# Fitting a nanobody to a SnoaL-like domain

How does a binder cover oily side chains while satisfying the charged and polar groups beside them? This site on a SnoaL-like domain-containing protein poses that problem, mixing phenylalanines and leucines with lysine, glutamate and exposed backbone. The structures and binding outcomes described here are computed predictions, and none comes from an assay.

The target sequence: MTASTLADQYFATWNAADADRRAELIASTWTADATFQDPSFEATGPDELNKLIGAAQQLFPGLSFVRVGNIDEHHGYLRWTWHLKAEGQEPVAGGTDIVILAADGKIQKLIGFHDFAPAH

The starting nanobody (VHH): DVQLVESGGGLVQPGGSLRLSCAASGFTSLISIMGWFRQAPGKEREFIGAIRIRDDSTFYAVSVKGRFTISRDNSKNTLYLQMNSLRPEDTAVYYCAAMARNSSTGSAVAYWGQGTLVTVSS

Predicted starting complex, target first:
Amino acid sequence: MTASTLADQYFATWNAADADRRAELIASTWTADATFQDPSFEATGPDELNKLIGAAQQLFPGLSFVRVGNIDEHHGYLRWTWHLKAEGQEPVAGGTDIVILAADGKIQKLIGFHDFAPAH
Amino acid sequence: DVQLVESGGGLVQPGGSLRLSCAASGFTSLISIMGWFRQAPGKEREFIGAIRIRDDSTFYAVSVKGRFTISRDNSKNTLYLQMNSLRPEDTAVYYCAAMARNSSTGSAVAYWGQGTLVTVSS
């Protein structure tokens, strides 16, 4: 699985409204013991991650997570940048994720940072 | 697990200011993010802005940036929305929301207040 395909699945998960669809994407993208941590949220394992994403979607109706720019990769680490925005509009927030891959190419750990808080 | 009650809505003239409050109660130590939303008649609910509890960092929708400010008072578990330079299009019911972990399951849950009406009219 390429880094680009993995990233596409990751963001499809954050943007999928249906919890069963998210569960399928998570199972194909993340390891069973995987962790997600950013400044606002954390989750361990697929069930916690699915519920976290569902709750986050309730807080950001009409907004999508969109990857921007290139993906950097070395030694099983990925780095990518994303925006949170409504279609056709300027982003309201953004961040950078550090992704640690397992031997099978799934996400074992994701560590997120917020790089972007647009000025007033 | 968490209860949210908004207050401070009312009638204000264009160009005016208003401050909304949201009192949080219950298992408030489990809240990770709080935010403000609004819904105008006949429109979908719109995100206004949010504050991350860990470090009080804020982010805002483009439509309100520069005019609205989110803050909070830790000692009272109260979230504020300061609205300046109000316009008729800011007329809406304003909702407070929080994302918190459920105390029993540990799962993330979104909680909503009942809303407070803001009318901007001459």

Residues are numbered sequentially along each chain, not by an antibody scheme. Each round makes one mutation in the working design, the best so far, and is compared against it.

## Round 1: A108P

The binder's Ala108, in the CDR3 loop, rests against target Leu52. Is binding up, down or flat after A108P?

Flat, by prediction, so alanine stays. Proline keeps the Leu52 contact, and binder Met99 now reaches that leucine too. The ring seems to fit without offering a net advantage.

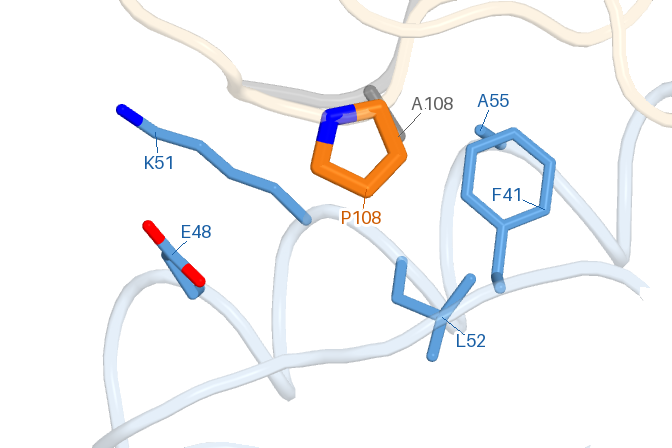
A108P, with the old side chain gray, the new one orange, and target Phe41, Glu48, Lys51, Leu52 and Ala55 blue. Throughout, dashed lines are the polar contacts of just the one model drawn; the text counts only contacts that most of the models share.

## Round 2: S107D

Next door, binder Ser107 lies against target Lys51. Does the S107D variant show enhanced affinity over the working design?

Yes, predicted affinity is enhanced, and S107D is carried forward. Aspartate stays against Lys51 and forms a salt bridge with it, while binder Trp112 gains a hydrogen bond to target Gln58. Pairing opposite charges probably supplies the improvement.

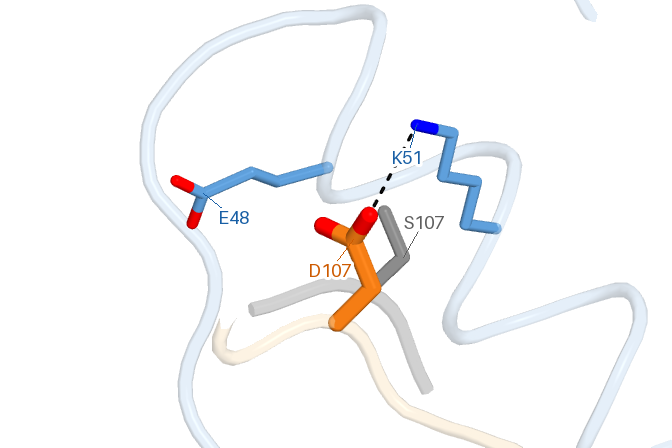
S107D beside target Glu48 and Lys51.

## Round 3: V109I

Val109, in the binder's CDR3, only grazes target Ala55. After V109I, does the nanobody bind more or less avidly?

Apparently neither: modelled binding looks unchanged, and valine stays. Isoleucine skims Ala55 just as lightly, so its extra carbon seems to find nothing more to cover.

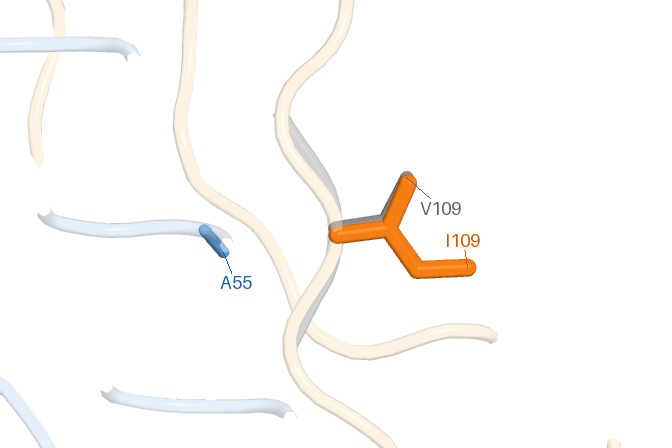
V109I near target Ala55.

## Round 4: S57D

The binder's Ser57, in CDR2, has no consistent partner on the target. What does S57D do to the interaction?

Nothing notable is predicted, and serine remains. Aspartate brushes target Ala117, whose methyl side chain offers a carboxylate nothing to pair with.

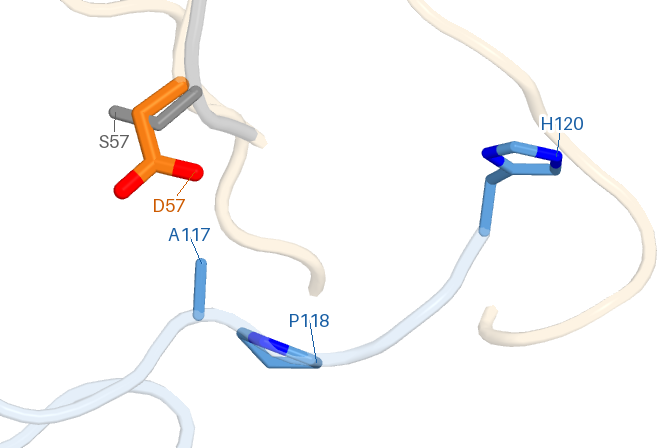
S57D with target Ala117, Pro118 and His120.

## Round 5: S57I

The same unengaged binder serine now becomes a larger, hydrophobic residue. Does S57I send binding up, send it down or leave it flat?

The prediction is flat, so the mutation is left behind. Isoleucine does settle against target Ala117, but this patch may be too small or exposed to matter.

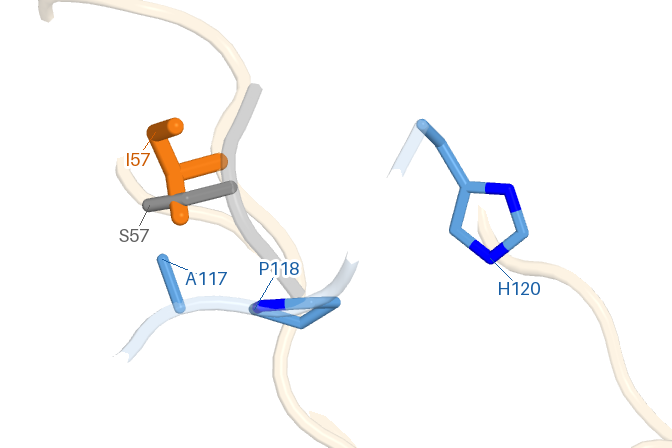
S57I alongside target Ala117, Pro118 and His120.

## Round 6: F59L

Phe59, in the binder's CDR2, nestles against target Phe60, Val92 and Ala93. Does F59L enhance affinity?

No, predicted affinity is greatly diminished, and phenylalanine stays. Leucine touches target Val92 and Phe116 but gives up Phe60 and Ala93. Binder Trp112 also loses its packing and hydrogen bond with target Gln58. Leucine is hydrophobic too, but it likely lacks the reach and flat face of the aromatic ring.

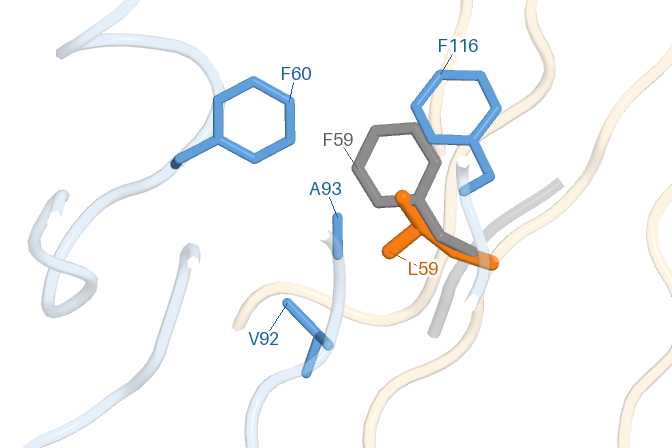
F59L among target Phe60, Val92, Ala93 and Phe116.

## Round 7: D107Q

Binder Asp107 lies against target Lys51 and forms a salt bridge with it. After D107Q, is the target bound more or less avidly?

Far less avidly, the prediction suggests, so aspartate is retained. Glutamine still touches Lys51 and makes hydrogen bonds to it and to target Asp47, while binder Ala108 gains contact with target Phe41. These neutral interactions apparently cannot replace the charge pair.

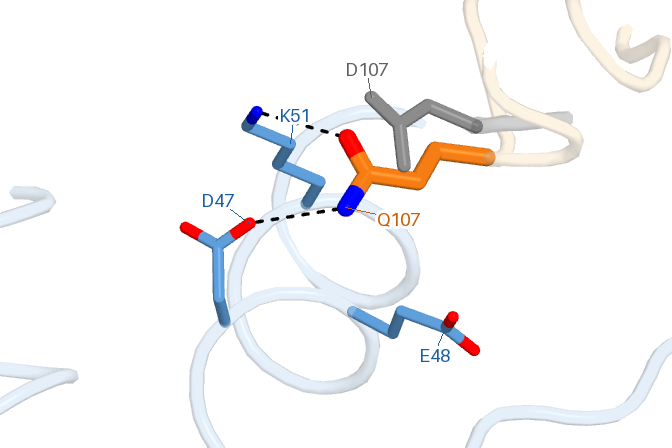
D107Q with target Asp47, Glu48 and Lys51.

## Round 8: I33P

In CDR1, binder Ile33 sits against target Ser40, Phe41 and Leu59. What effect does I33P have on the interaction?

It loosens the predicted interaction severely, and isoleucine stays. The variant cannot be placed reliably on the target, so its contacts are unknown. Proline restricts the backbone and lacks an amide hydrogen, which may distort the loop as well as sacrifice isoleucine's packing.

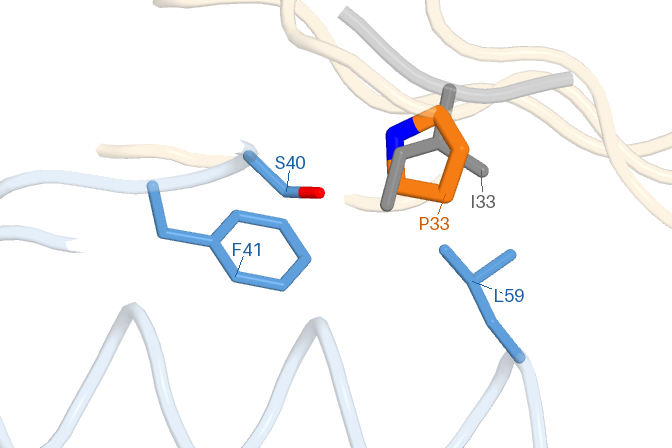
The site of I33P with target Ser40, Phe41 and Leu59.

## Round 9: S57T

Binder Ser57 makes no lasting contact, and threonine would keep its hydroxyl while adding a methyl group. Up, down or flat: where is binding after S57T?

Flat in the computation, leaving the working design as it is. Threonine only skims target Ala117. Charged, oily and polar replacements all fare alike, suggesting that this position contributes little.

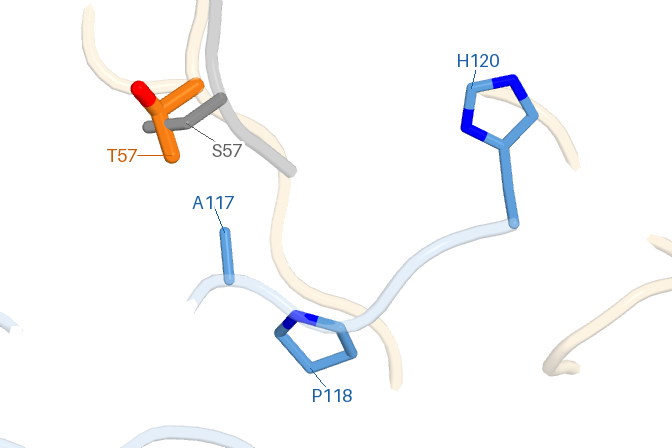
S57T near target Ala117, Pro118 and His120.

## Round 10: D107T

Binder Asp107, the salt-bridge partner of target Lys51, now gives way to threonine. Does D107T show greater affinity than the working design?

No, computed affinity is diminished, and aspartate stays. Threonine touches Lys51 without the salt bridge. New contacts from binder Ser57 and Phe59 to target Phe116, and from binder Ala108 to target Phe41, do not compensate. Serine, glutamine and threonine all trail aspartate, pointing to negative charge as the useful feature.

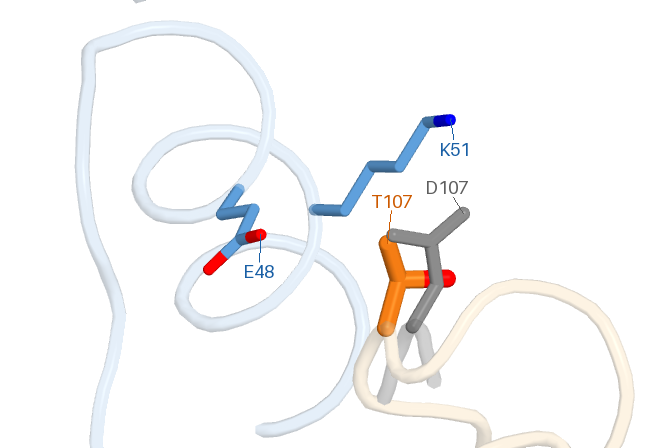
D107T beside target Glu48 and Lys51.

## Round 11: V109S

Binder Val109 makes only glancing contact with target Ala55. With the smaller, polar side chain of V109S, does the nanobody hold on more or less avidly?

Neither, it seems: predicted binding is about the same, and valine remains. Serine also grazes Ala55. Binder Trp112 loses its hydrogen bond to target Gln58 at no evident cost, suggesting that this bond is a minor contributor.

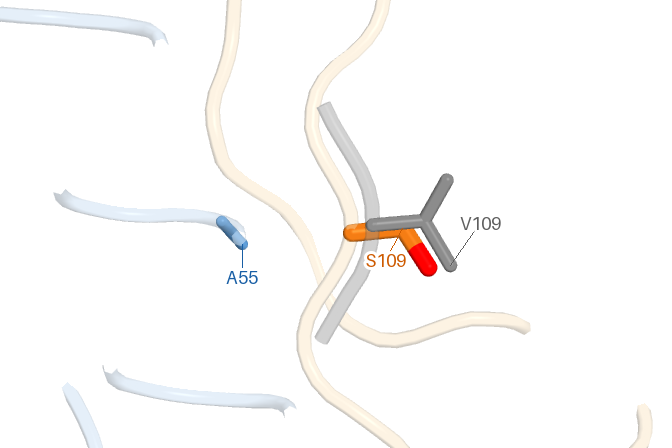
V109S next to target Ala55.

## Round 12: R52N

Arg52, in the binder's CDR2, lies along target Pro39 and Ser40 and forms a hydrogen bond with target His114. What does R52N do to the interaction?

It greatly loosens the modelled interaction, so arginine is kept. Asparagine makes a hydrogen bond to Ser40 but loses the packing and the link to His114. It is probably too short to do both of arginine's jobs, and the lost charge may also matter.

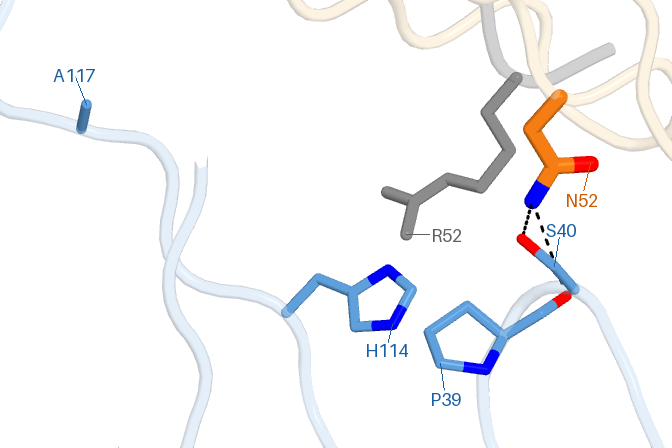
R52N with target Pro39, Ser40, His114 and Ala117.

## Round 13: R101F

In CDR3, binder Arg101 makes a hydrogen bond to the backbone of target Glu42. Is binding up, down or flat with R101F?

Sharply down, by prediction, and arginine remains. No dependable arrangement of the complex emerges, so contacts cannot explain the loss. Plausibly, a ring with neither charge nor hydrogen-bond donors is a poor match for this polar spot.

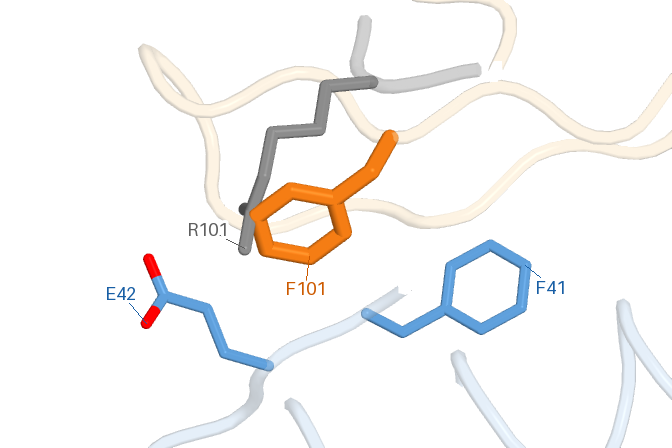
The site of R101F with target Phe41 and Glu42.

## Round 14: S32G

The binder's Ser32, in CDR1, leans on target Phe41. Is affinity enhanced in the S32G variant?

Yes, it is predicted to be, and S32G joins the working design. Glycine only brushes target Ser40 and Phe41, so added contact does not explain the gain. Removing the side chain may relieve crowding or let the loop adopt a more comfortable shape.

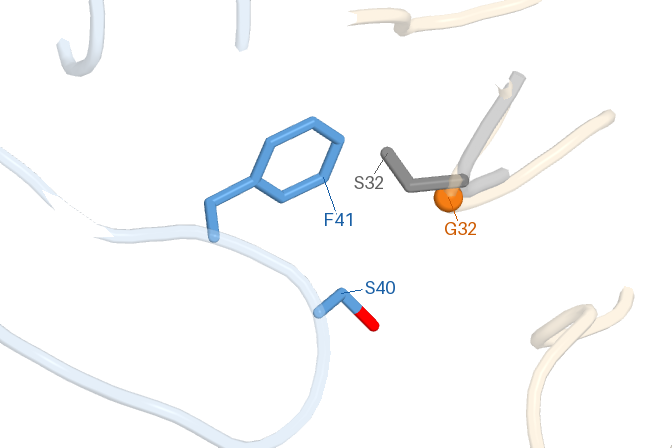
S32G beside target Ser40 and Phe41.

## Round 15: A110V

Ala110, in the binder's CDR3, meets Ala55 and Gln58 on a target helix. After A110V, does the nanobody bind more or less avidly?

More avidly, according to the prediction, and A110V is carried forward. Valine keeps those contacts and extends to target Leu59. Its additional methyl groups likely fill spare room and shield more oily surface from water.

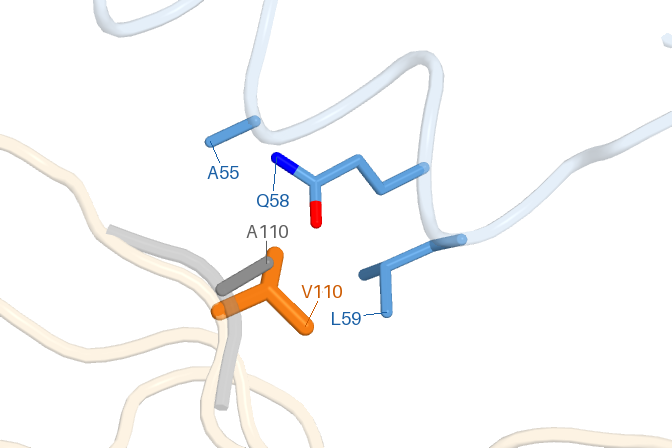
A110V with target Ala55, Gln58 and Leu59.

## Round 16: R54Q

In CDR2, binder Arg54 rests on target Pro39. How does R54Q affect the interaction?

The computed interaction holds, and arginine stays. Glutamine scarcely reaches Pro39. Binder Arg52 shifts its packing from target Pro39 to His114, and binder Phe59 loses contact with target Phe116. The interface seems to absorb these adjustments, so position 54 apparently needs no positive charge.

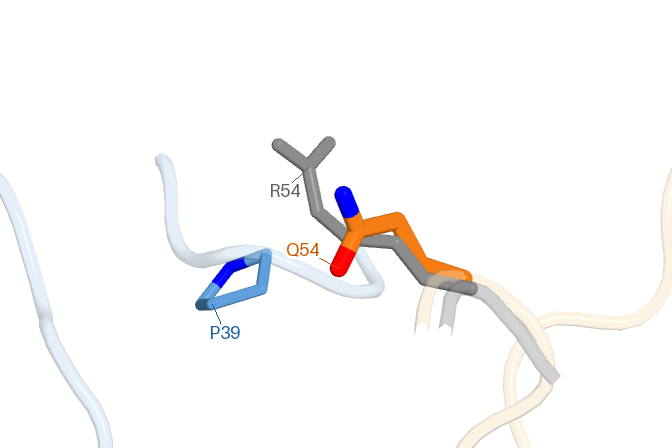
R54Q near target Pro39.

## Round 17: I33Q

Binder Ile33 spans target Ser40, Phe41 and Leu59. Does binding rise, fall or stay flat after I33Q?

Predicted binding falls, and isoleucine is retained. Glutamine keeps only the Phe41 contact, and its polar amide probably suits this oily patch poorly. Together with the proline result, this suggests that isoleucine's shape and hydrophobicity both count.

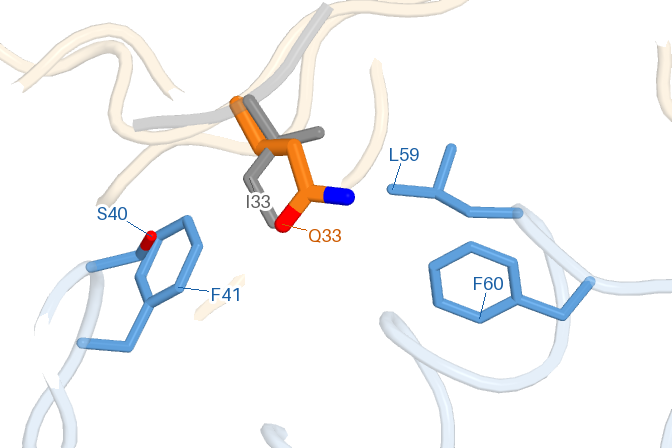
I33Q among target Ser40, Phe41, Leu59 and Phe60.

## Round 18: A108K

Binder Ala108 tucks against target Leu52. Does A108K enhance affinity over the working design?

No, expected affinity is much diminished, and alanine stays. The variant's placement is too uncertain to assign contacts. Since compact proline is tolerated here, lysine's length or its positive charge near target Lys51 may be responsible.

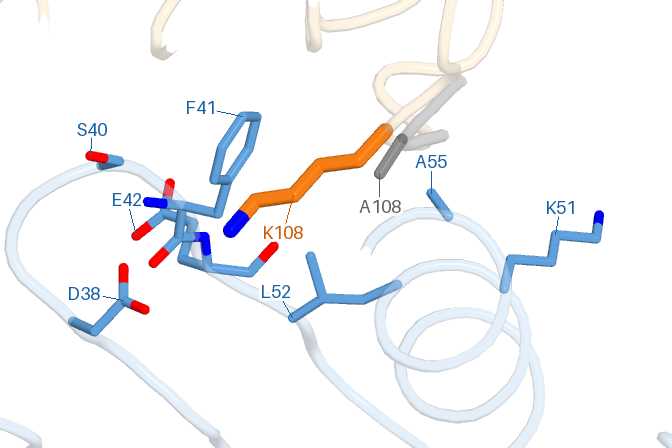
A108K laid onto the earlier design's pose, with target Asp38, Phe41, Glu42, Lys51 and Leu52.

## What this target wants from a binder

The best design overall carries S32G, S107D and A110V. It is predicted to bind far better than the starting nanobody, with a confidently modelled interface.

Its sequence: DVQLVESGGGLVQPGGSLRLSCAASGFTSLIGIMGWFRQAPGKEREFIGAIRIRDDSTFYAVSVKGRFTISRDNSKNTLYLQMNSLRPEDTAVYYCAAMARNSSTGDAVVYWGQGTLVTVSS

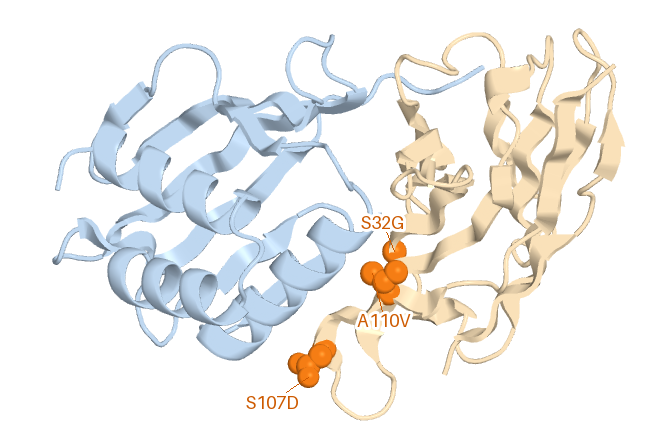
The final complex, with the target pale blue, the binder pale orange and the side chains that differ from the start as orange spheres.

The predictions favor a hydrophobic core built around target Phe41, Leu59 and Phe60. On the binder, that means branched isoleucine at 33, an aromatic ring at 59 and valine over alanine at 110. Binder Phe37, Phe47, Met99 and Trp112 also line the interface, though no round tests them.

Around that core, the predictions favor a negative charge at binder position 107, facing target Lys51, and a long arginine at 52, reaching target His114. They also prefer arginine to phenylalanine at binder position 101, although it is not among the final design's contacts. Small residues suit two other binder positions: glycine at 32, and alanine or proline at 108.

The changes to avoid in the binder, by these predictions, are neutralizing 107, shortening 52, trading the ring at 59 for leucine, placing proline or glutamine at 33, and putting lysine at 108. The mutations tried at binder positions 54, 57 and 109 make little difference, even when they add a contact.